# Tuning a helical minibinder against a Scopulibacillus protein

The chemical problem at this site is how to cover a greasy surface surrounded by charges. The target is a nucleotidyltransferase substrate binding protein from Scopulibacillus, or possibly one domain of it. Its helices display leucine and valine next to acidic and basic side chains. Burying hydrocarbon is generally favorable, but stripping water from a charged group is costly unless the binder supplies another partner.

Target sequence: MERLCERVCLAEQALNAFKEVLKIERPTAIERDAALHRFAFTFDAVFKASRLMLYEVEGLNVFSPKGVVRTCHEVGLFDDNENRNALQMVVDRHLTALAYEEALADEIYGRLKLYFSLLQKWLKGIQAKTTA

Starting minibinder, 70 residues: SSAEAKAILREGKDAVENGEDVEAAMDKANGLPFKEFLKIAAAVPKEFGKDPEIKEKVLDVAFRMIIRHD

Modelled complex:
């Protein structure tokens, strides 16, 4: 069994790398695609940390990204607005696999700063649940 | 299919232009597999990039349909 601390540490590293690529003001197509990749990796890392926290702290077995987001809302990690944005983020995570077209890549990129803030807050909520 | 996806997007566009219920207009999509919903949403930015209102409203419906899909 992987330890929750290791999952949180990986997610923190992913958030830091994601933050750095988002500092680029006028990204090239390559830099934009790198930001999408770092979004996807960061989402997956936070999602896996969240699944493990729900199992170890809340005693809940939840597997799908939508299920994890909804359960995090139910246990108080998200308010209603954050839950709505996190569900949208789940959809965009799926769409990143189709972002070979520039218009779609640009559309998703336009929401990445919002998603960074949401992922950062999500991870802090996970950490708070594990240290209480 | 691509033809089905384009038809659904056209129904959504027409509903926005006519002030009608966009979700009702796109309801034909509800019988499609999850991957087809993703393809519909993925196509919206290219198809409607020139009209932000149409893009926003059709994409919002597509996202909500994907979120509800089981």
């Amino acid at each position: 069994m992987e330890r929750l601390c290791e999952r949180v540490c990986l997610a923190e590293q992913a958030l830091n790398a994601f933050k750095e690529v988002l500092k680029i003001e006028r990204p090239t197509a390559i830099e934009r695609d790198a930001a999408l990749h770092r979004f996807a990796f960061t989402f997956d890392a936070v999602f896996k940390a969240s699944r493990l926290m729900l199992y170890e702290v809340e005693g809940l077995n939840v597997f799908s990204p939508k299920g994890v987001v909804r359960t995090c809302h139910e246990v108080g990690l998200f308010d209603d607005n954050e839950n709505r944005n996190a569900l949208q983020m789940v959809v965009d995570r799926h769409l990143t696999a189709l972002a070979y077209e520039e218009a779609l890549a640009d559309e998703i990129y336009g929401r990445l700063k919002l998603y960074f803030s949401l992922l950062q807050k999500w991870l802090k909520g996970i950490q708070a649940k594990t240290t209480a | 299919s691509s033809a089905e996806a384009k038809a659904i997007l056209r129904e959504g566009k027409d509903a926005v232009e006519n002030g009608e219920d966009v979700e009702a207009a796109m309801d034909k999509a509800n019988g499609l597999p999850f991957k087809e919903f993703l393809k519909i949403a993925a196509a919206v930015p290219k198809e409607f990039g020139k009209d932000p209102e149409i893009k926003e409203k059709v994409l919002d419906v597509a996202f909500r349909m994907i979120i509800r899909h089981d």

All structures and binding effects here are computed, and it would take experiments to confirm them.

In the starting model, binder helix 3 lies across the target's His94, Leu95, Leu98 and Leu104, while helix 4 reaches from Glu107 past Val91 to Lys66. Each mutant is built on and compared with the current lead, which is initially the starting design.

## 1. K46R and H69N

Binder Lys46, in helix 3, rests against target Glu101. Binder His69, in the terminal loop, makes a backbone hydrogen bond with target Lys66. With both mutated, computed binding goes down sharply, and the pair is discarded.

Arg46 forms a salt bridge with Glu101, but Asn69 only grazes Lys66, and binder Ile66 loses its backbone hydrogen bond to that lysine. A loosened C-terminal end may outweigh the new ion pair, though the two mutations cannot be judged separately.

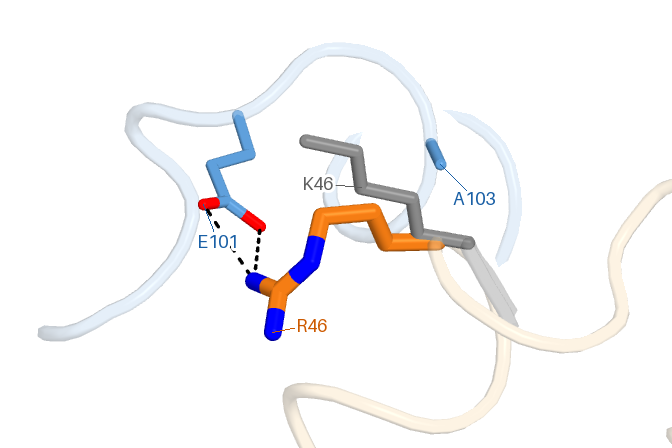
K46R beside target Glu101 and Ala103, with the old side chain in gray, the new one in orange and target residues in blue. These views use one predicted model apiece and draw its polar contacts as dashes; the text counts only contacts that most of the models share.

## 2. I67K

Ile67 in binder helix 4 sits against target Leu87 and Val91, with backbone hydrogen bonds to Lys66 and Arg70. The predicted effect of lysine is strongly negative, so isoleucine stays.

The mutant cannot be placed reliably on the target. Plausibly, it gives up hydrophobic packing while bringing a positive charge to an already basic corner.

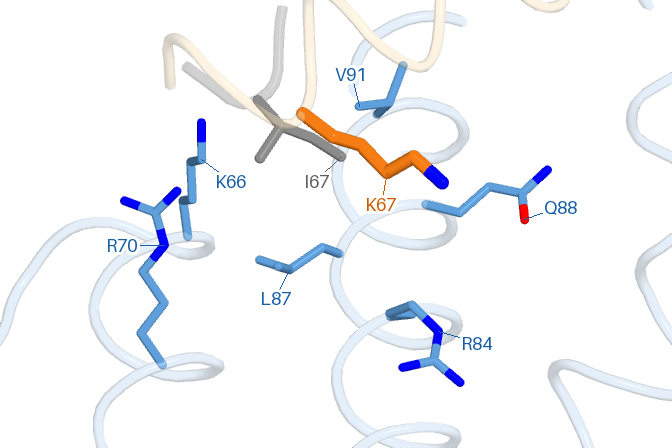
I67K with target Lys66, Arg70, Arg84, Leu87, Gln88 and Val91.

## 3. L38V

Leu38 in binder helix 3 covers target His94 and Leu95. Shortening it to valine is predicted to diminish binding greatly, and the mutation is dropped.

No dependable bound arrangement emerges. Valine has less reach, and its branched beta carbon suits helices less well. Either could make this seemingly conservative swap costly.

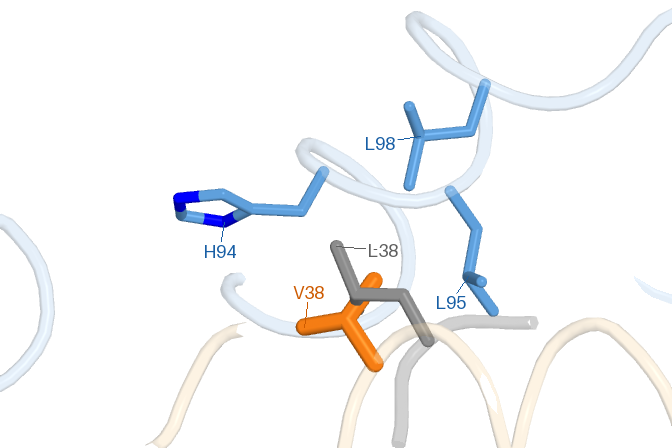
L38V with target His94, Leu95 and Leu98.

## 4. H69Q

This time binder His69, with its backbone hydrogen bond to target Lys66, changes alone. The modelled interface deteriorates severely, and histidine is retained.

The docking becomes uncertain. A backbone bond does not by itself explain a side-chain preference, but histidine may help shape the loop. The result also makes H69N a reasonable suspect in mutant 1.

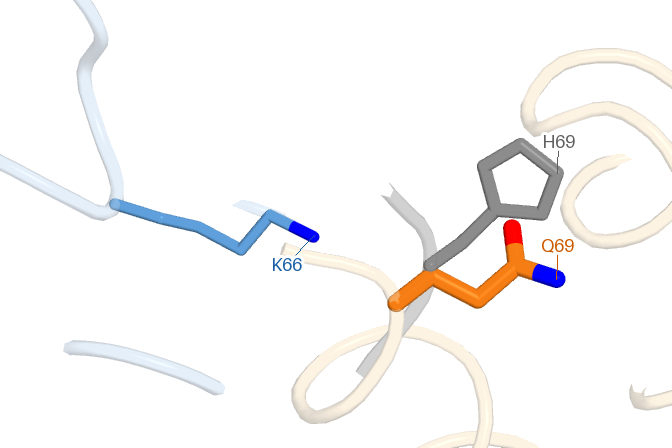
H69Q next to target Lys66.

## 5. F63R

The ring of Phe63, in binder helix 4, lies among target Gln88, Val91, Asp92 and Leu95. Computed binding goes down with arginine, leaving the current lead in place.

Arg63 still touches Gln88 and Val91, but loses the packing on Asp92 and Leu95 and comes close to target Arg111. Elsewhere, binder Lys46 gains a salt bridge to Glu101, while the backbone bonds from binder Ile66 to Lys66 and Ile67 to Arg70 disappear. Poorer packing and repulsion between the arginines are likely causes: a nearby aspartate does not guarantee that a cation will fit.

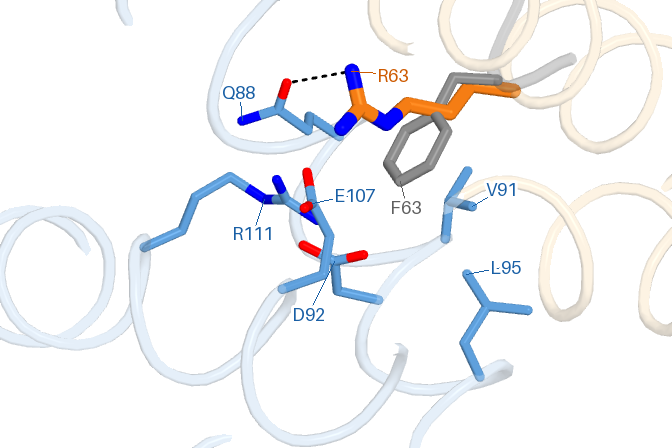
F63R among target Gln88, Val91, Asp92, Leu95, Glu107 and Arg111.

## 6. A42G

Ala42 in binder helix 3 presses its methyl group against target Leu98. Removing that group has a negative predicted effect, so alanine remains.

Gly42 loses Leu98 and only brushes target Leu95 and Leu104. The mutation probably leaves a small void, and glycine's flexibility may also weaken the helix.

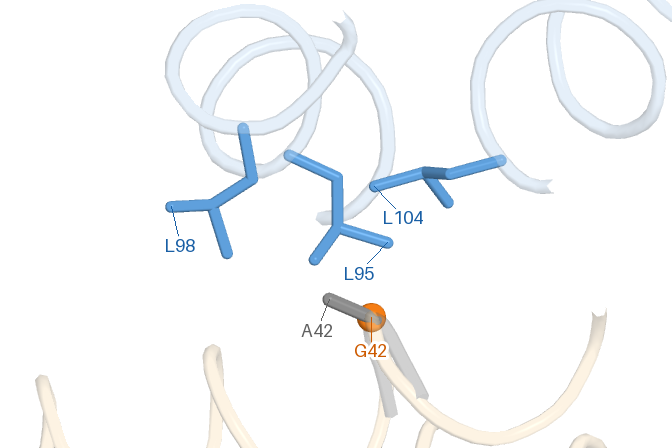
A42G with target Leu95, Leu98 and Leu104.

## 7. P45I

Pro45 in binder helix 3 nestles against target Ala103, Leu104 and Glu107. Isoleucine is predicted to diminish binding drastically and is not kept.

There is no trustworthy complex from which to read new contacts. Proline's compact ring and restricted backbone may together give this stretch a shape that isoleucine cannot copy.

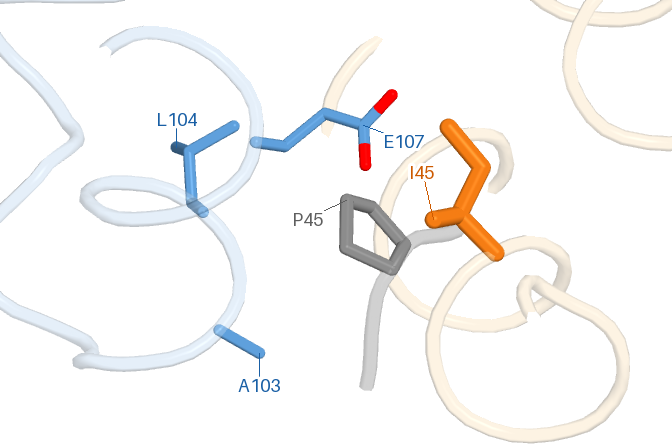
P45I overlaid on the earlier design's pose, with target Ala103, Leu104 and Glu107.

## 8. R68F

Arg68 in binder helix 4 makes only glancing contact with target Lys66. With phenylalanine, the modelled interface deteriorates markedly, and arginine stays.

Phe68 skims target Lys66 and Arg70, and binder Ile66 loses its backbone bond to Lys66. These modest changes do not explain so large an effect, although the ring may be left exposed in polar surroundings.

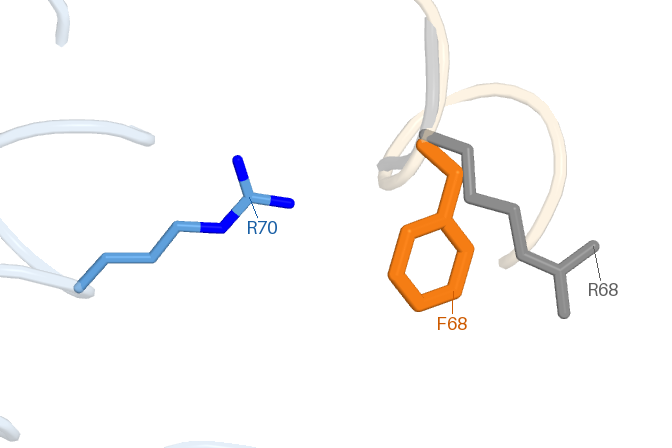
R68F near target Arg70.

## 9. K55R

Lys55 in binder helix 4 lies against target Glu107 and forms a salt bridge with it. The predicted effect of arginine is negative, so the current lead keeps lysine.

Arg55 pairs with both Glu101 and Glu107 on the target but no longer packs against the latter. Its broader head may fit less well, and an additional salt bridge need not repay the cost of shedding water.

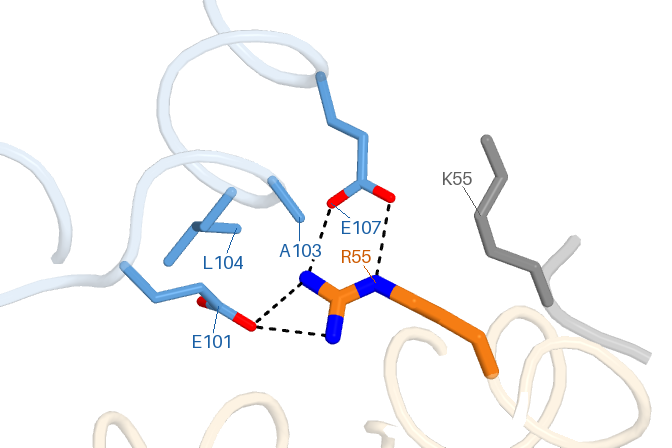
K55R with target Glu101, Ala103, Leu104 and Glu107.

## 10. E17L

Glu17 sits in binder helix 1 and has no persistent contact with the target. Computed binding goes up with leucine, and this mutant becomes the current lead.

Leu17 does not engage the target either, so contacts cannot account for the gain. Leucine favors helices and might steady the binder's own fold.

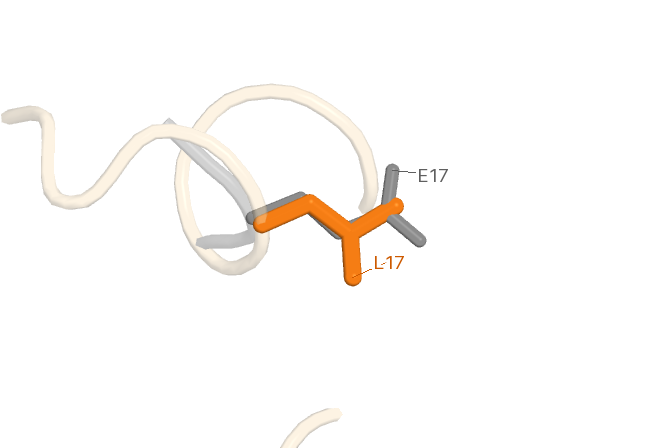
E17L, with no target residue near enough to draw.

## 11. K46Q

In the current lead, binder Lys46 both touches target Glu101 and forms a salt bridge with it. Glutamine leaves computed binding essentially unchanged and is not adopted.

Gln46 has only faint contact with target Glu101 and Ala103. The salt bridge therefore seems to contribute little, perhaps because water competes for both partners.

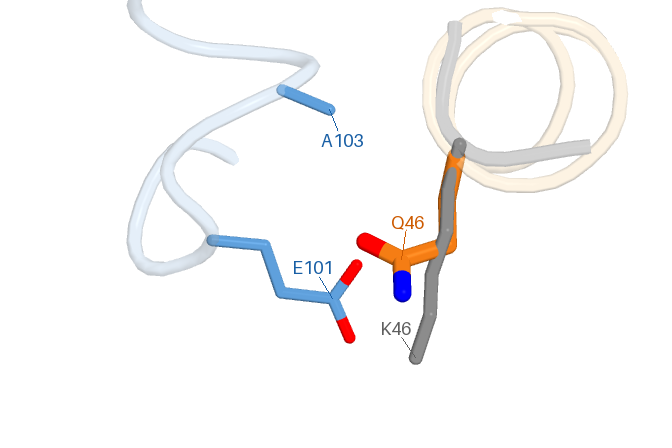
K46Q beside target Glu101 and Ala103.

## 12. A42M

Binder Ala42, the partner of target Leu98, now receives a long, flexible side chain. The modelled interface deteriorates badly, and methionine is rejected.

The binder finds no well-defined position on the target. Given the glycine result, the likely picture is a space that holds a methyl group and little more.

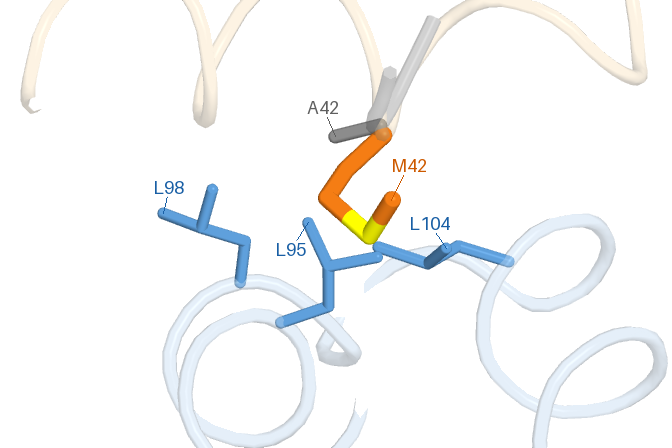
A42M superimposed on the earlier design's pose, with target Leu95, Leu98 and Leu104.

## 13. P45I and K55H

Binder Pro45 contacts target Ala103, Leu104 and Glu107, while binder Lys55 forms an ion pair with Glu107. Mutating both has a strongly negative predicted effect, and neither change is carried forward.

The bound geometry is unresolved. P45I alone was similarly damaging, so it may suffice here. A mostly neutral histidine could also forfeit the salt bridge, but its share is unknown.

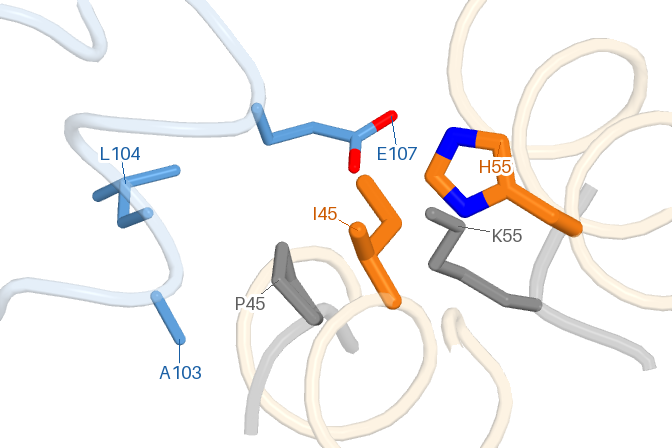
P45I and K55H laid over the earlier design's pose, with target Ala103, Leu104 and Glu107.

## 14. A42V

Valine adds a short branch where binder Ala42 meets target Leu98. Computed binding goes down steeply, so alanine is kept.

No convincing complex is predicted. Even this modest enlargement may hold the helices apart, and valine's low helix propensity could add to the cost.

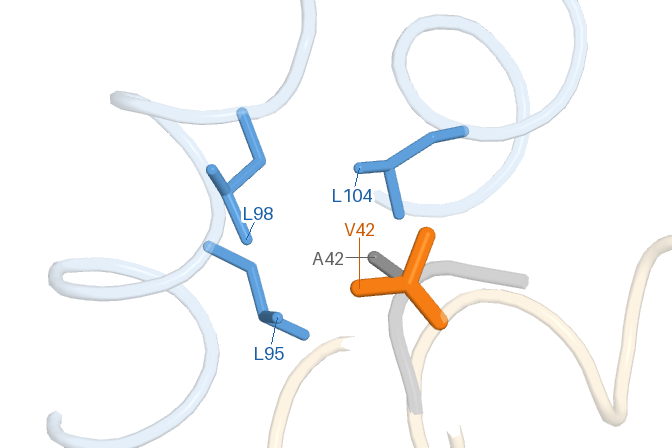
A42V placed on the earlier design's pose, with target Leu95, Leu98 and Leu104.

## 15. K35Q and F63Y

Lys35 in binder helix 3 has no lasting target contact, whereas binder Phe63 lies against Gln88, Val91, Asp92 and Leu95. Together the mutations are predicted to boost binding, and both join E17L in the current lead.

Tyr63 preserves the ring's packing and adds hydrogen bonds to target Asp92 and Arg111. Unlike arginine, its neutral hydroxyl can both donate and accept, which suits these oppositely charged neighbors. That is an attractive explanation, but Gln35, though still off the interface, may contribute too. Binder Ile66 loses its backbone bond to Lys66, suggesting that this bond is dispensable.

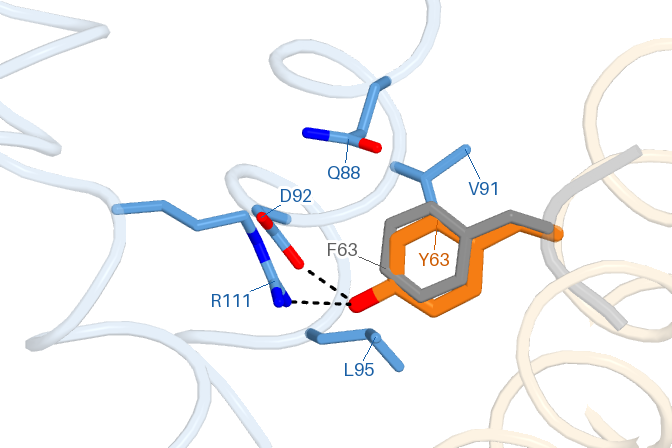
F63Y among target Gln88, Val91, Asp92, Leu95 and Arg111.

## 16. K46P

Binder Lys46 now only grazes target Glu101 and Ala103. With proline, the predicted effect is heavily negative, and the current lead stands.

The mutant has no reliable binding mode. Since glutamine was tolerated, the backbone is the likely problem: proline lacks an amide hydrogen and, directly after Pro45, could distort helix 3.

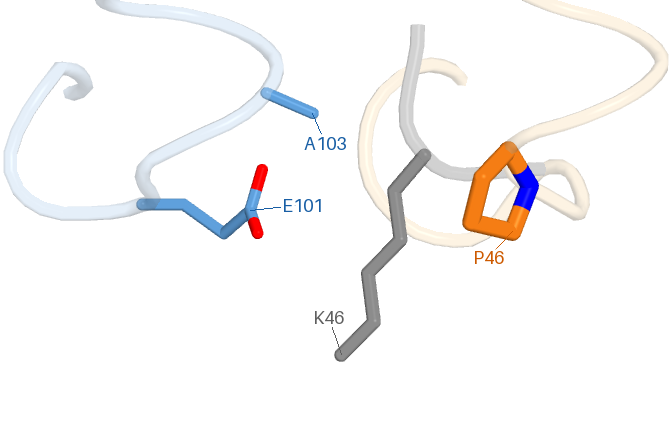
K46P overlaid on the earlier design's pose, with target Glu101 and Ala103.

## 17. L38F

An aromatic ring replaces binder Leu38, which rests on target His94 and Leu95. The modelled interface deteriorates, so leucine remains.

Phe38 keeps the same partners, and binder Ile66 regains its backbone bond to Lys66, but binder Phe34 loses contact with His94. The larger ring probably displaces this neighbor, one helical turn away. Taken with L38V, this suggests a site matched to leucine's size and shape.

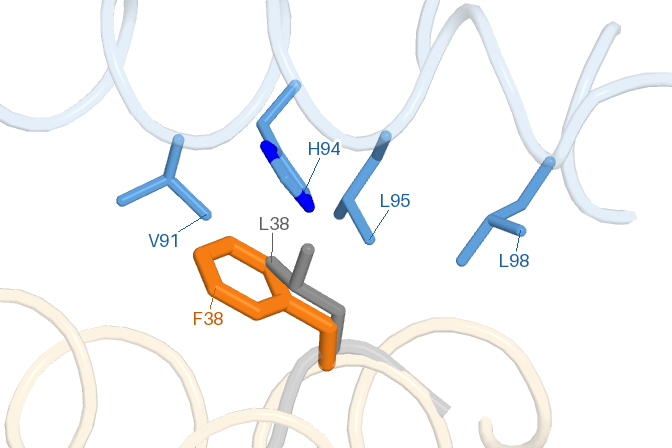
L38F with target Val91, His94, Leu95 and Leu98.

## 18. F37Q

Phe37 belongs to binder helix 3 but does not consistently touch the target. With glutamine the modelled interface improves, and F37Q is added to the current lead.

Gln37 also makes no regular target contact, so the cause is unclear. A polar, helix-compatible residue may suit the local fold better and indirectly help position its neighbors.

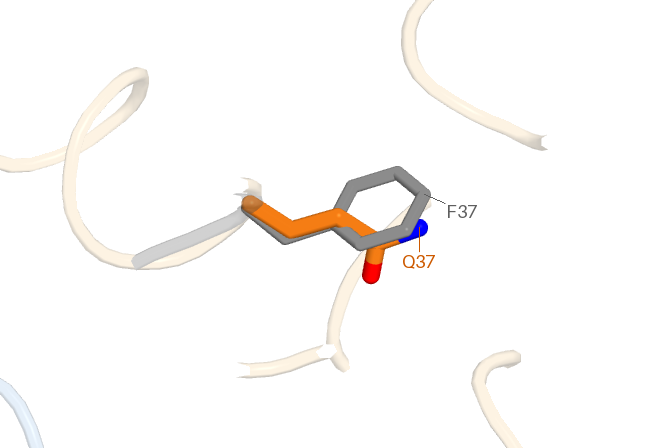
F37Q, with no target residue within drawing distance.

## 19. P45V

Valine, closer to proline in size than isoleucine is, replaces binder Pro45 against target Ala103, Leu104 and Glu107. Computed binding goes down sharply, and proline stays.

The model cannot settle on a bound orientation. Bulk alone seems an unlikely explanation, which points toward proline's ring and backbone geometry. Both replacements tried are beta-branched, however, so other shapes might behave differently.

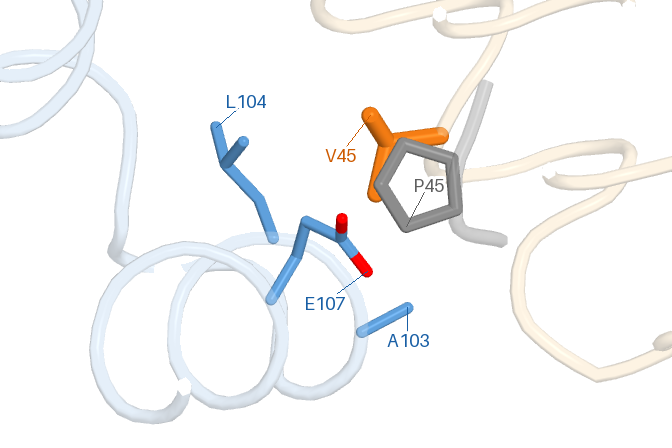
P45V superimposed on the earlier design's pose, with target Ala103, Leu104 and Glu107.

## The resulting design

The best design overall is mutant 18, carrying E17L, K35Q, F37Q and F63Y. Its computed binding is far better than that of the starting design, and its interface is modelled with confidence.

Final sequence: SSAEAKAILREGKDAVLNGEDVEAAMDKANGLPFQEQLKIAAAVPKEFGKDPEIKEKVLDVAYRMIIRHD

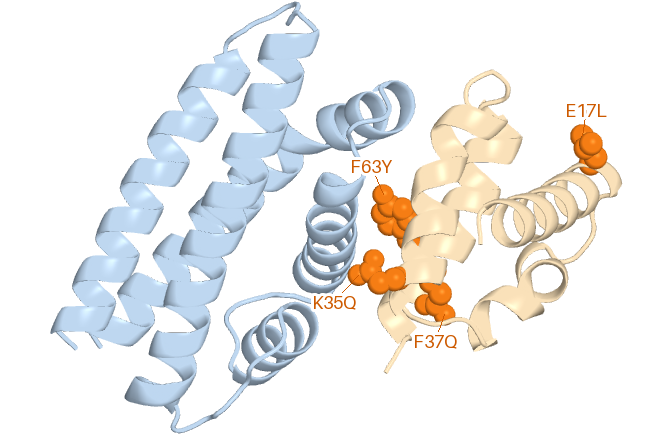
The whole final complex, with the target in pale blue, the binder in pale orange and side chains that differ from the start as orange spheres.

## What this target wants from a binder

The predictions favor closely fitted nonpolar side chains along binder helix 3. Phe34, Leu38 and Ala41 cover target His94 and Leu95, Ala42 meets Leu98, and Pro45 sits against Ala103, Leu104 and Glu107. Leucine at 38, alanine at 42 and proline at 45 are each preferred to every replacement tried.

On helix 4, they favor an aromatic ring at 63, with tyrosine also able to hydrogen-bond to target Asp92 and Arg111. Binder Ile66 and Ile67 cover the patch around Val91, while Leu59 and the positively charged Lys55 engage Glu107. Near target Lys66, the models prefer to keep binder Arg68 and His69. Position 46 accepts lysine or glutamine, and away from the interface, leucine at 17 and glutamine at 37 are predicted to help.

The changes to avoid, on these predictions, are positive charge at 63 or 67, larger or smaller side chains at 38 and 42, beta-branched residues at 45, proline at 46 and arginine at 55. Overall, the models favor preserving the snug hydrophobic fit over adding salt bridges around it.